# Editing an antibody Fv against an HK97 gp10 family phage protein

The binder covers a patch of strands and loops on an HK97 gp10 family phage protein from Glycomyces, where acidic and basic side chains lie among exposed aromatic rings. No design here was made or tested; all structures and binding effects are predictions.

Target: MDSLVYTVAAVGRVLIRGAVEAAKKIAQEVAAGIERDKRPYYGAGYAAAFAEDRRTADKSGYGFREEWKERLVYSEPGGSYTFECGWGDFSRPYHVYVPAAESWDRSMPEFMRGRRDEILERLRHWAGGDYIVHEE

Starting Fv: VH: QVQLVESGGVVVQPGGSLRLSCAASGFTFDDSYMHWVRQAPGKGLEWVSLIFASSSRKHYSDSVKGRFTISRDNSKNSLYLQMNSLRTEDTALYYCAKSSPDRTDNPGLGAWGQGTLVTVSS VL: QSVLTQPPSASGTPGQRVTISCSGSSAISDNYLVNWYQHLPGTAPKLLIYSNNKRASGVPDRFSGSKSGTSASLAISGLQSEDEADYYCAAGDDNGNKVFGGGTKLTVL

The two are predicted to dock like this:
């Protein structure tokens, strides 16, 4: 609950409105008997996931966590950032999208500025052969 | 009971435009990748386009890139294909289909509509 | 553009085992997953096999899939007359585009 607000603090009012609309749609689908696919990342699960991100960052210096839907959360002691990714269709490996070198500092929070090569090396090491990294 | 129903296929002249629709029900539309796949007369299946669940990314086959635009309206459970600069080679039965973005799930096109026929002819 | 190559036709008699091949020129690699579809004319395509060798819900176990390197195969054992259909392999490419094979028309004699 509070960790969701921290994750997207710059858009808190929009998030509250978006959460209400998402809850209405879920309730309508439940009433219609529609089976919900893979929703472990909404609601109460965010606080637990955020706490685990902090433990990983403190213990290992950084961490990556796949989060529903189409998100890859990078965490280090200085903060967290979410990369966009594409999972599951016809193919594996999966896809992660990162800013090109000329746009990185503009796109990233301050704790990540000037550190593109370092952070991408962490990403590539964590990903192994499972992801194609798209630089845009 | 998953349903996908395409509409909007008609006869149109080369150079013309056309918008296809696909109405979805029986599943969580917002949590699915959506695709267009077509089959020209006497030919095989050809993937046309996909759109991410959040509309954040779109992919197109080289044969339609720059001419077709995929879009979705999650509030209406609807998928669209805007087709511009139509060519006779675009004549086909157009299917909409869905897949899961969840890497632990079935990545195939698990549900399809019955298709809507587009004929591009002078 | 990436290409998946299938034989244009295959045939067998009831009870036989038939295989349909699918080979990639540049799109299929060890890491890429191959799906298989059955298409009866006049109906929507149906997913048979996903992730190389996993059967979709409701698909009989006489349908099986395999993949080795850049080659994939669909096998149908105990062939039945209702198996007469078009069969397509499909995979993704490095750009996130999707590719279908040219299709194989299976005739049950």
């Amino acid at each position: 609950m509070d960790s969701l607000v921290y994750t997207v603090a710059a858009v808190g009012r929009v998030l509250i409105r978006g959460a209400v609309e998402a809850a209405k749609k879920i309730a309508q689908e439940v009433a219609a008997g529609i089976e919900r696919d893979k929703r472990p990342y909404y609601g109460a699960g965010y606080a637990a996931a955020f706490a685990e991100d902090r433990r990983t960052a403190d213990k290992s210096g950084y961490g990556f966590r796949e989060e529903w839907k189409e998100r890859l959360v990078y965490s280090e002691p200085g903060g967290s950032y979410t990369f966009e990714c594409g999972w599951g269709d016809f193919s594996r490996p999966y896809h992660v999208y990162v800013p090109a070198a000329e746009s990185w500092d503009r796109s990233m929070p301050e704790f990540m500025r000037g550190r593109r090569d370092e952070i991408l090396e962490r990403l590539r090491h964590w990903a192994g052969g499972d992801y194609i990294v798209h630089e845009e | 009971q998953v349903q996908l129903v395409e509409s909007g296929g008609v006869v149109v002249q080369p150079g013309g435009s056309l918008r296809l629709s696909c109405a979805a029900s029986g599943f969580t539309f917002d949590d699915s990748y959506m695709h267009w796949v077509r089959q020209a007369p006497g030919k095989g299946l050809e993937w046309v386009s996909l759109i991410f669940a959040s509309s954040s990314r779109k992919h197109y086959s080289d044969s339609v890139k720059g001419r077709f635009t995929i879009s979705r309206d999650n509030s209406k459970n609807s998928l669209y294909l805007q087709m511009n600069s139509l060519r006779t080679e675009d004549t086909a039965l157009y299917y909409c289909a869905k897949s899961s973005p969840d890497r632990t799930d079935n990545p195939g096109l698990g549900a399809w509509g019955q298709g809507t026929l587009v004929t591009v002819s002078s | 553009q990436s290409v998946l190559t299938q034989p244009p036709s295959a045939s067998g008699t009831p009870g036989q085992r038939v295989t349909i091949s699918c080979s990639g020129s540049s799109a299929i690699s060890d890491n890429y997953l191959v799906n298989w579809y059955q298409h009866l004319p006049g109906t929507a395509p149906k997913l048979l096999i996903y992730s190389n060798n996993k059967r979709a819900s409701g698909v009989p176990d006489r349908f099986s899939g395999s993949k080795s390197g850049t080659s994939a195969s669909l096998a149908i054992s105990g062939l039945q007359s209702e198996d007469e259909a078009d069969y397509y392999c499909a995979a993704g490419d490095d750009n996130g585009n999707k590719v279908f094979g040219g299709g194989t028309k299976l005739t049950v004699l």

Numbering is sequential along each chain. Binder residues are marked VH or VL, and unmarked residues belong to the target. Each design is compared with the reference, the best design so far, beginning with the starting Fv.

## 1. VH F27N/L50I/S99G

VH F27 grazes I34, VH L50 grazes D89, and VH S99 has no steady contact. Against the target, the variant is predicted to perform worse than the reference. It has no reliable pose, and such faint original contacts do not explain the loss.

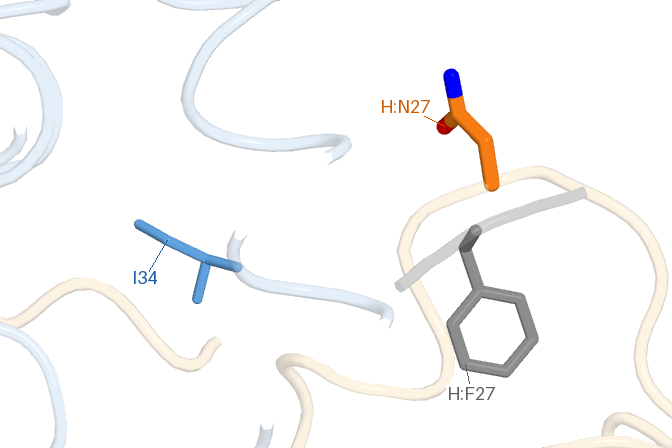
VH F27N near target I34, with the old side chain gray, the new one orange and target residues blue. The close-ups each come from a single predicted structure, whose polar contacts are dashed; some don't hold up in repeat predictions, and the text doesn't count them.

## 2. VL N31R/L33G

In CDR-L1, VL N31 lightly touches R92 and P93, while VL L33 brushes F90, S91 and R92. With these edits, the binder is expected to underperform the reference. Its placement is uncertain. Glycine may loosen the loop, but the effects of the edits cannot be separated.

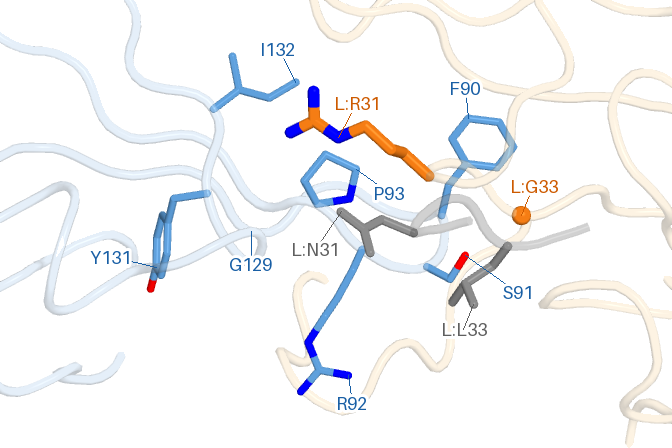
VL N31R/L33G beside target F90 through P93, G129, Y131 and I132.

## 3. VH R57S/S100N/VL G92K

VH R57 packs against E84 and Y97 and forms salt bridges with E84 and E136. VH S100 skims W87 through D89, and VL G92 skims F90 and S91. The combination is predicted to be detrimental to binding. No dependable pose emerges; removing a positive charge from between glutamates is a plausible cause.

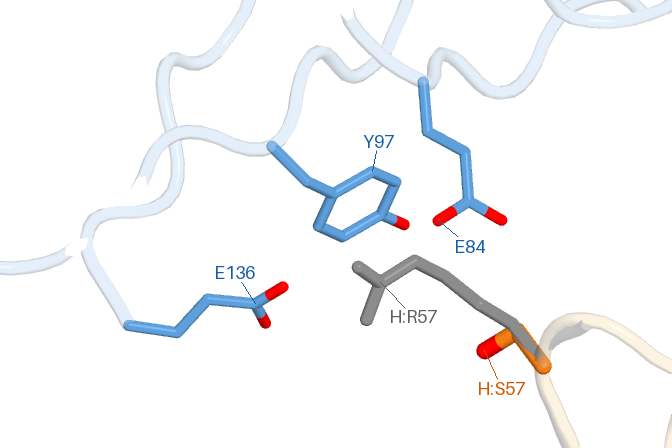
VH R57S, overlaid on the reference pose, with target E84, Y97 and E136.

## 4. VH H59E/VL K98Y

VH H59 just reaches Y97, while VL K98 pairs with D89 and rests on F90. The computed verdict is reduced binding. The pose is unresolved, but both edits make the binder more negative near an acidic surface, and tyrosine cannot replace the salt bridge.

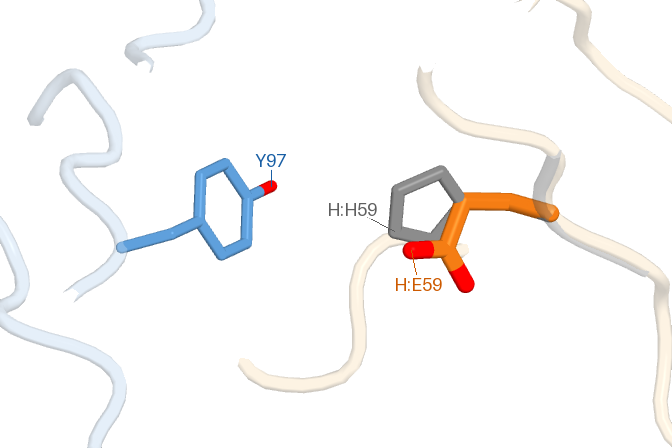
VH H59E, overlaid on the reference pose, with target Y97.

## 5. VH T28N/D31Y/VL Y32Q

VH T28 hydrogen-bonds to E29 and touches R39. VH D31 forms salt bridges with R36, R39 and K69 and packs against W68. VL Y32 lies along S91 through P93. The variant is predicted to perform worse than the reference, with no trustworthy pose. Losing the acid or the VL ring could each be responsible.

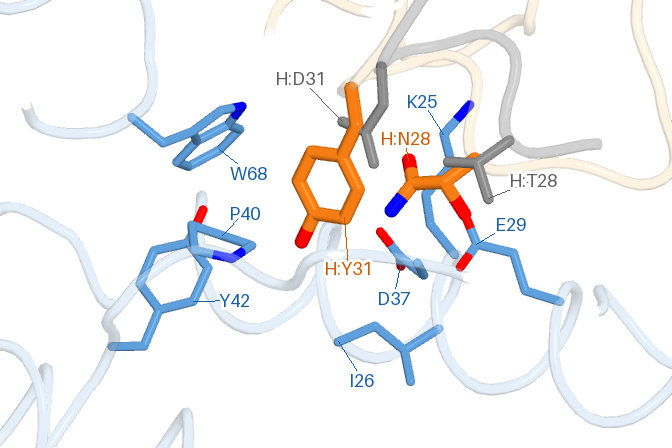
VH T28N/D31Y near target K25, E29, Y42 and W68.

## 6. VH R103P/VL Y32H

VH R103, in CDR-H3, pairs with E66 and lies against W87 and Y94; VL Y32 covers S91 through P93. The edited binder is expected to underperform the reference. It cannot be placed reliably. Proline lacks arginine's reach and charge, and histidine offers a smaller, more polar ring, so either may contribute.

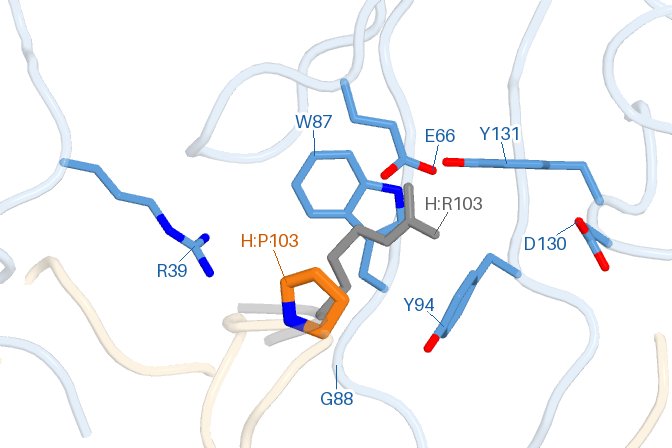
VH R103P with target E66, W87 and Y94.

## 7. VH Y33I/S56H/P107K

VH Y33 hydrogen-bonds to E70, VH S56 does the same with E84, and VH P107 sits against G88 and D89. These edits are predicted to harm binding. The pose is uncertain, though removing the hydroxyls that meet the glutamates may be costly.

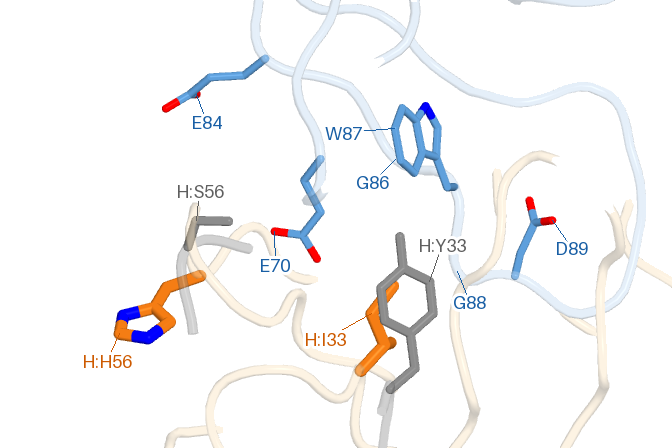
VH Y33I/S56H with target E70, E84 and G86 through D89.

## 8. VH D31G/P101S/R103N

VH D31 engages R36, R39 and K69, VH P101 packs against W68, and VH R103 pairs with E66. The modelled verdict is weaker binding. No convincing pose is found. As in designs 5 and 6, lost charge pairing is a likely contributor.

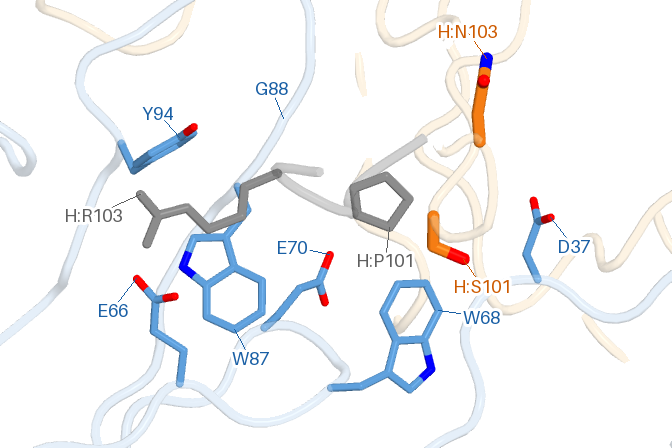
VH P101S/R103N, overlaid on the reference pose, with target E66, W68, W87 and Y94.

## 9. VH F52W/D105K/VL N31R

VH F52, in CDR-H2, packs against E70, G86 and Y97. VH D105 has no steady contact, and VL N31 brushes R92 and P93. The variant is predicted to perform better than the reference and replaces it.

VH W52 keeps the old contacts and adds C85, suggesting that the larger ring covers the strand more fully. VL R31 packs against P93 and I132 and hydrogen-bonds to the G129 backbone, while VH K105 makes no lasting contact. Elsewhere, VH S54 gains a backbone hydrogen bond to E70 and VH S99 meets D89, but VH D31 loses its bridge to R39. No edit can be credited alone, although the loss in design 2 now seems more likely due to VL L33G.

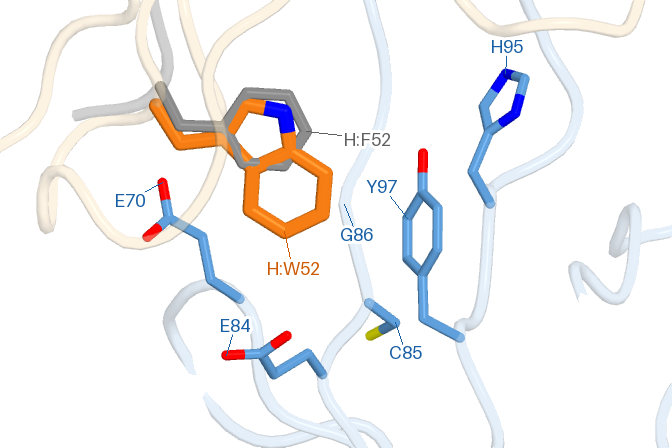
VH F52W with target E70, E84, C85, G86 and Y97.

## 10. VH H35D/VL L33S

VH H35 grazes D89, and VL L33 now packs against R92. With these edits, the binder is expected to outbind the reference, and both are carried forward.

VL S33 hydrogen-bonds to S91 and to the backbone of S91 and R92. A small hydroxyl may suit this exposed backbone better than leucine or glycine does. VH D35 puts a like charge near D89, so the gain may come despite it.

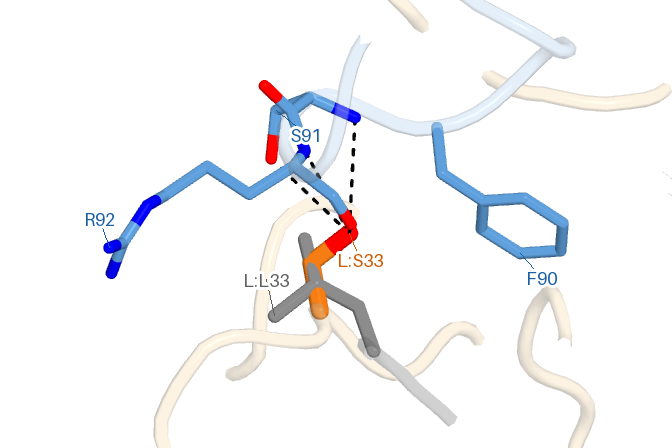
VL L33S against target F90, S91 and R92.

## 11. VH R57N/N106Q/VL S33R

VH R57 bridges E84 and E136, VH N106 has no steady contact, and VL S33 bonds to S91 and R92. The combination is predicted to be strongly detrimental.

VH N57 retains only the Y97 packing, and VH Q106 stays out of steady contact. VL R33 trades the hydrogen bonds for a like charge beside R92, and VH D31 loses its bridge to R36. Lost attraction and new repulsion probably compound each other.

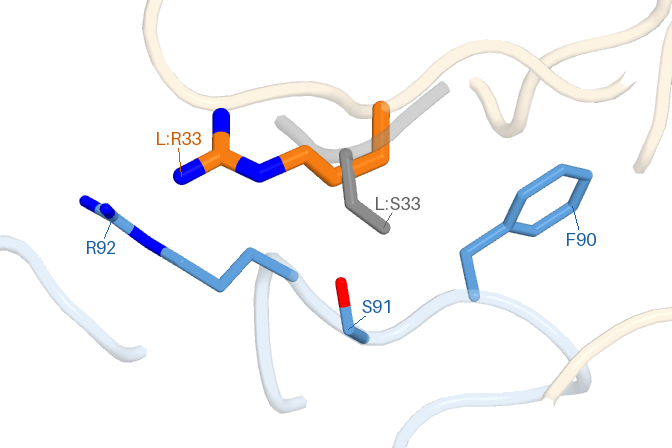
VL S33R against target F90, S91 and R92.

## 12. VH D35H/VL Y32F

VH D35 sits near the like-charged D89, and VL Y32 now packs against P93 and I132. The computed verdict is improved binding, making this the reference.

The restored VH H35 only grazes G88 and D89, presumably relieving repulsion. VL F32 keeps P93 but not I132, so the tyrosine hydroxyl appears dispensable. VH Y33 gains packing with W68 and a hydrogen bond to E70, and VH D31 hydrogen-bonds to W68. The bridge from VH D31 to R36 is absent, and VL N35 and VL K98 lose their F90 packing.

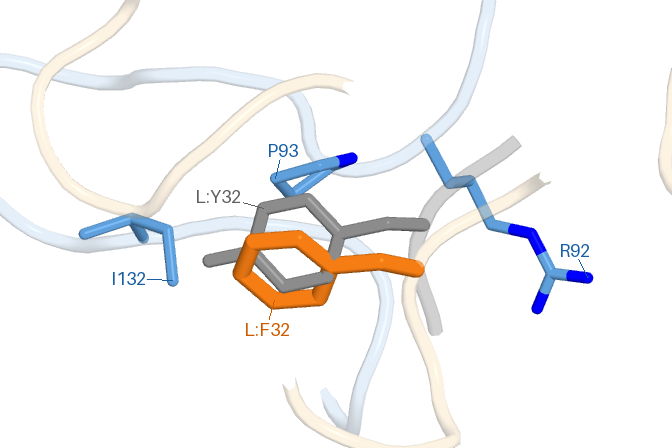
VL Y32F with target R92, P93 and I132.

## 13. VH H35K/R103W

VH H35 lies lightly against G88 and D89, while VH R103 pairs with E66 and packs against F90 and Y94. The variant is predicted to perform worse than the reference.

VH K35 forms a salt bridge with D89, VH W103 packs against W68 and W87, and the pose shifts. The E66 bridge disappears, as do the hydrogen bonds from VH Y33 to E70 and from the VH G108 backbone to D89. The new contacts apparently fail to repay these losses.

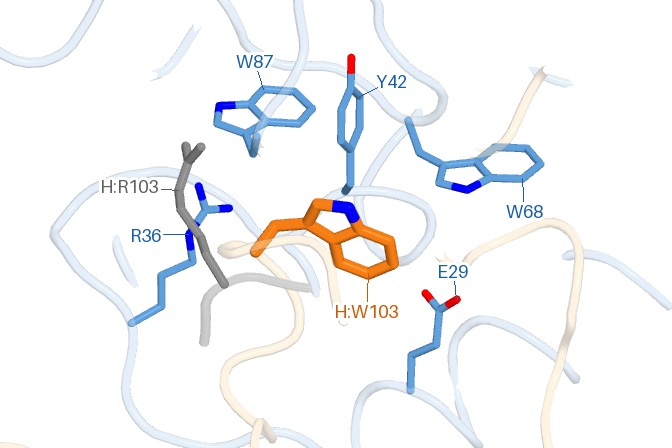
VH R103W, with the earlier binder overlaid on the new pose, near target W68 and W87.

## 14. VH R57S/VL G96R

VH R57 still engages E84, Y97 and E136, while VL G96 brushes H95. The edited binder is expected to fall far below the reference. It has no reliable pose. Every design replacing VH R57 fares worse, which points to its salt bridges, although none changes it alone.

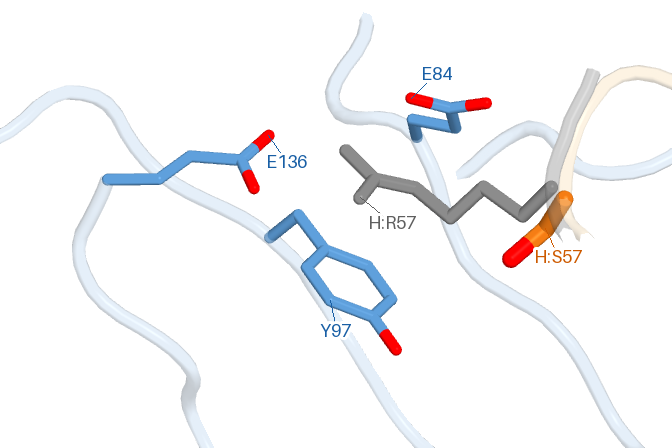
VH R57S, overlaid on the reference pose, with target E84, Y97 and E136.

## 15. VH P107G/VL D94T

VH P107 now rests on F90, and VL D94 on I132. These edits are predicted to be roughly neutral and are not retained.

VH G107 skims D89 and S91, and VL T94 skims H95, I132 and H134. VH S54 gains packing with K69 as VH D31 loses its bridge there. The original contacts may be minor, or the changes may offset each other.

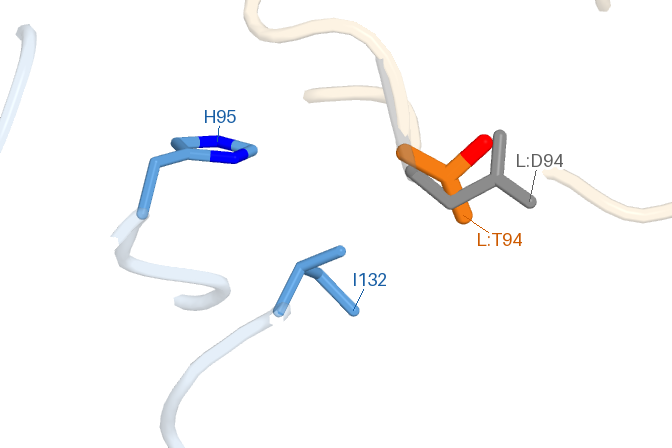
VL D94T with target H95 and I132.

## What the predictions favor

Design 12 is best overall, carrying VH F52W/D105K and VL N31R/Y32F/L33S. It is predicted to bind far better than the starting Fv, with moderate confidence in the modelled interface.

Final Fv: VH: QVQLVESGGVVVQPGGSLRLSCAASGFTFDDSYMHWVRQAPGKGLEWVSLIWASSSRKHYSDSVKGRFTISRDNSKNSLYLQMNSLRTEDTALYYCAKSSPDRTKNPGLGAWGQGTLVTVSS VL: QSVLTQPPSASGTPGQRVTISCSGSSAISDRFSVNWYQHLPGTAPKLLIYSNNKRASGVPDRFSGSKSGTSASLAISGLQSEDEADYYCAAGDDNGNKVFGGGTKLTVL

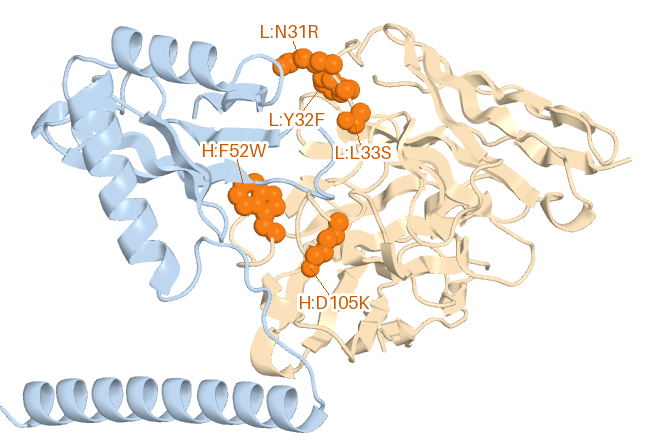
The final complex, with the target pale blue, the binder pale orange and side chains that differ from the start as orange spheres.

Because edits always come in groups, preferences at single positions are inferences. The predictions favor matched charges: VH R57 against E84 and E136, VH R103 against E66, VL K98 against D89, and VH D31 against K69. They favor large rings at VH W52, over E84 through G86 and Y97, and at VH Y33, which spans W68 to F90 and hydrogen-bonds to E70. Small hydroxyls suit VH S54 and VH S56 beside the glutamates. Along S91 through P93, the favored arrangement is VL S33 against the backbone and a largely nonpolar ring at VL 32, with VL R31 reaching G129.

The predictions argue against removing those charge pairs, or placing an acid beside D89 or a bulky base beside R92. They also caution against new contacts that come at the cost of the established pose.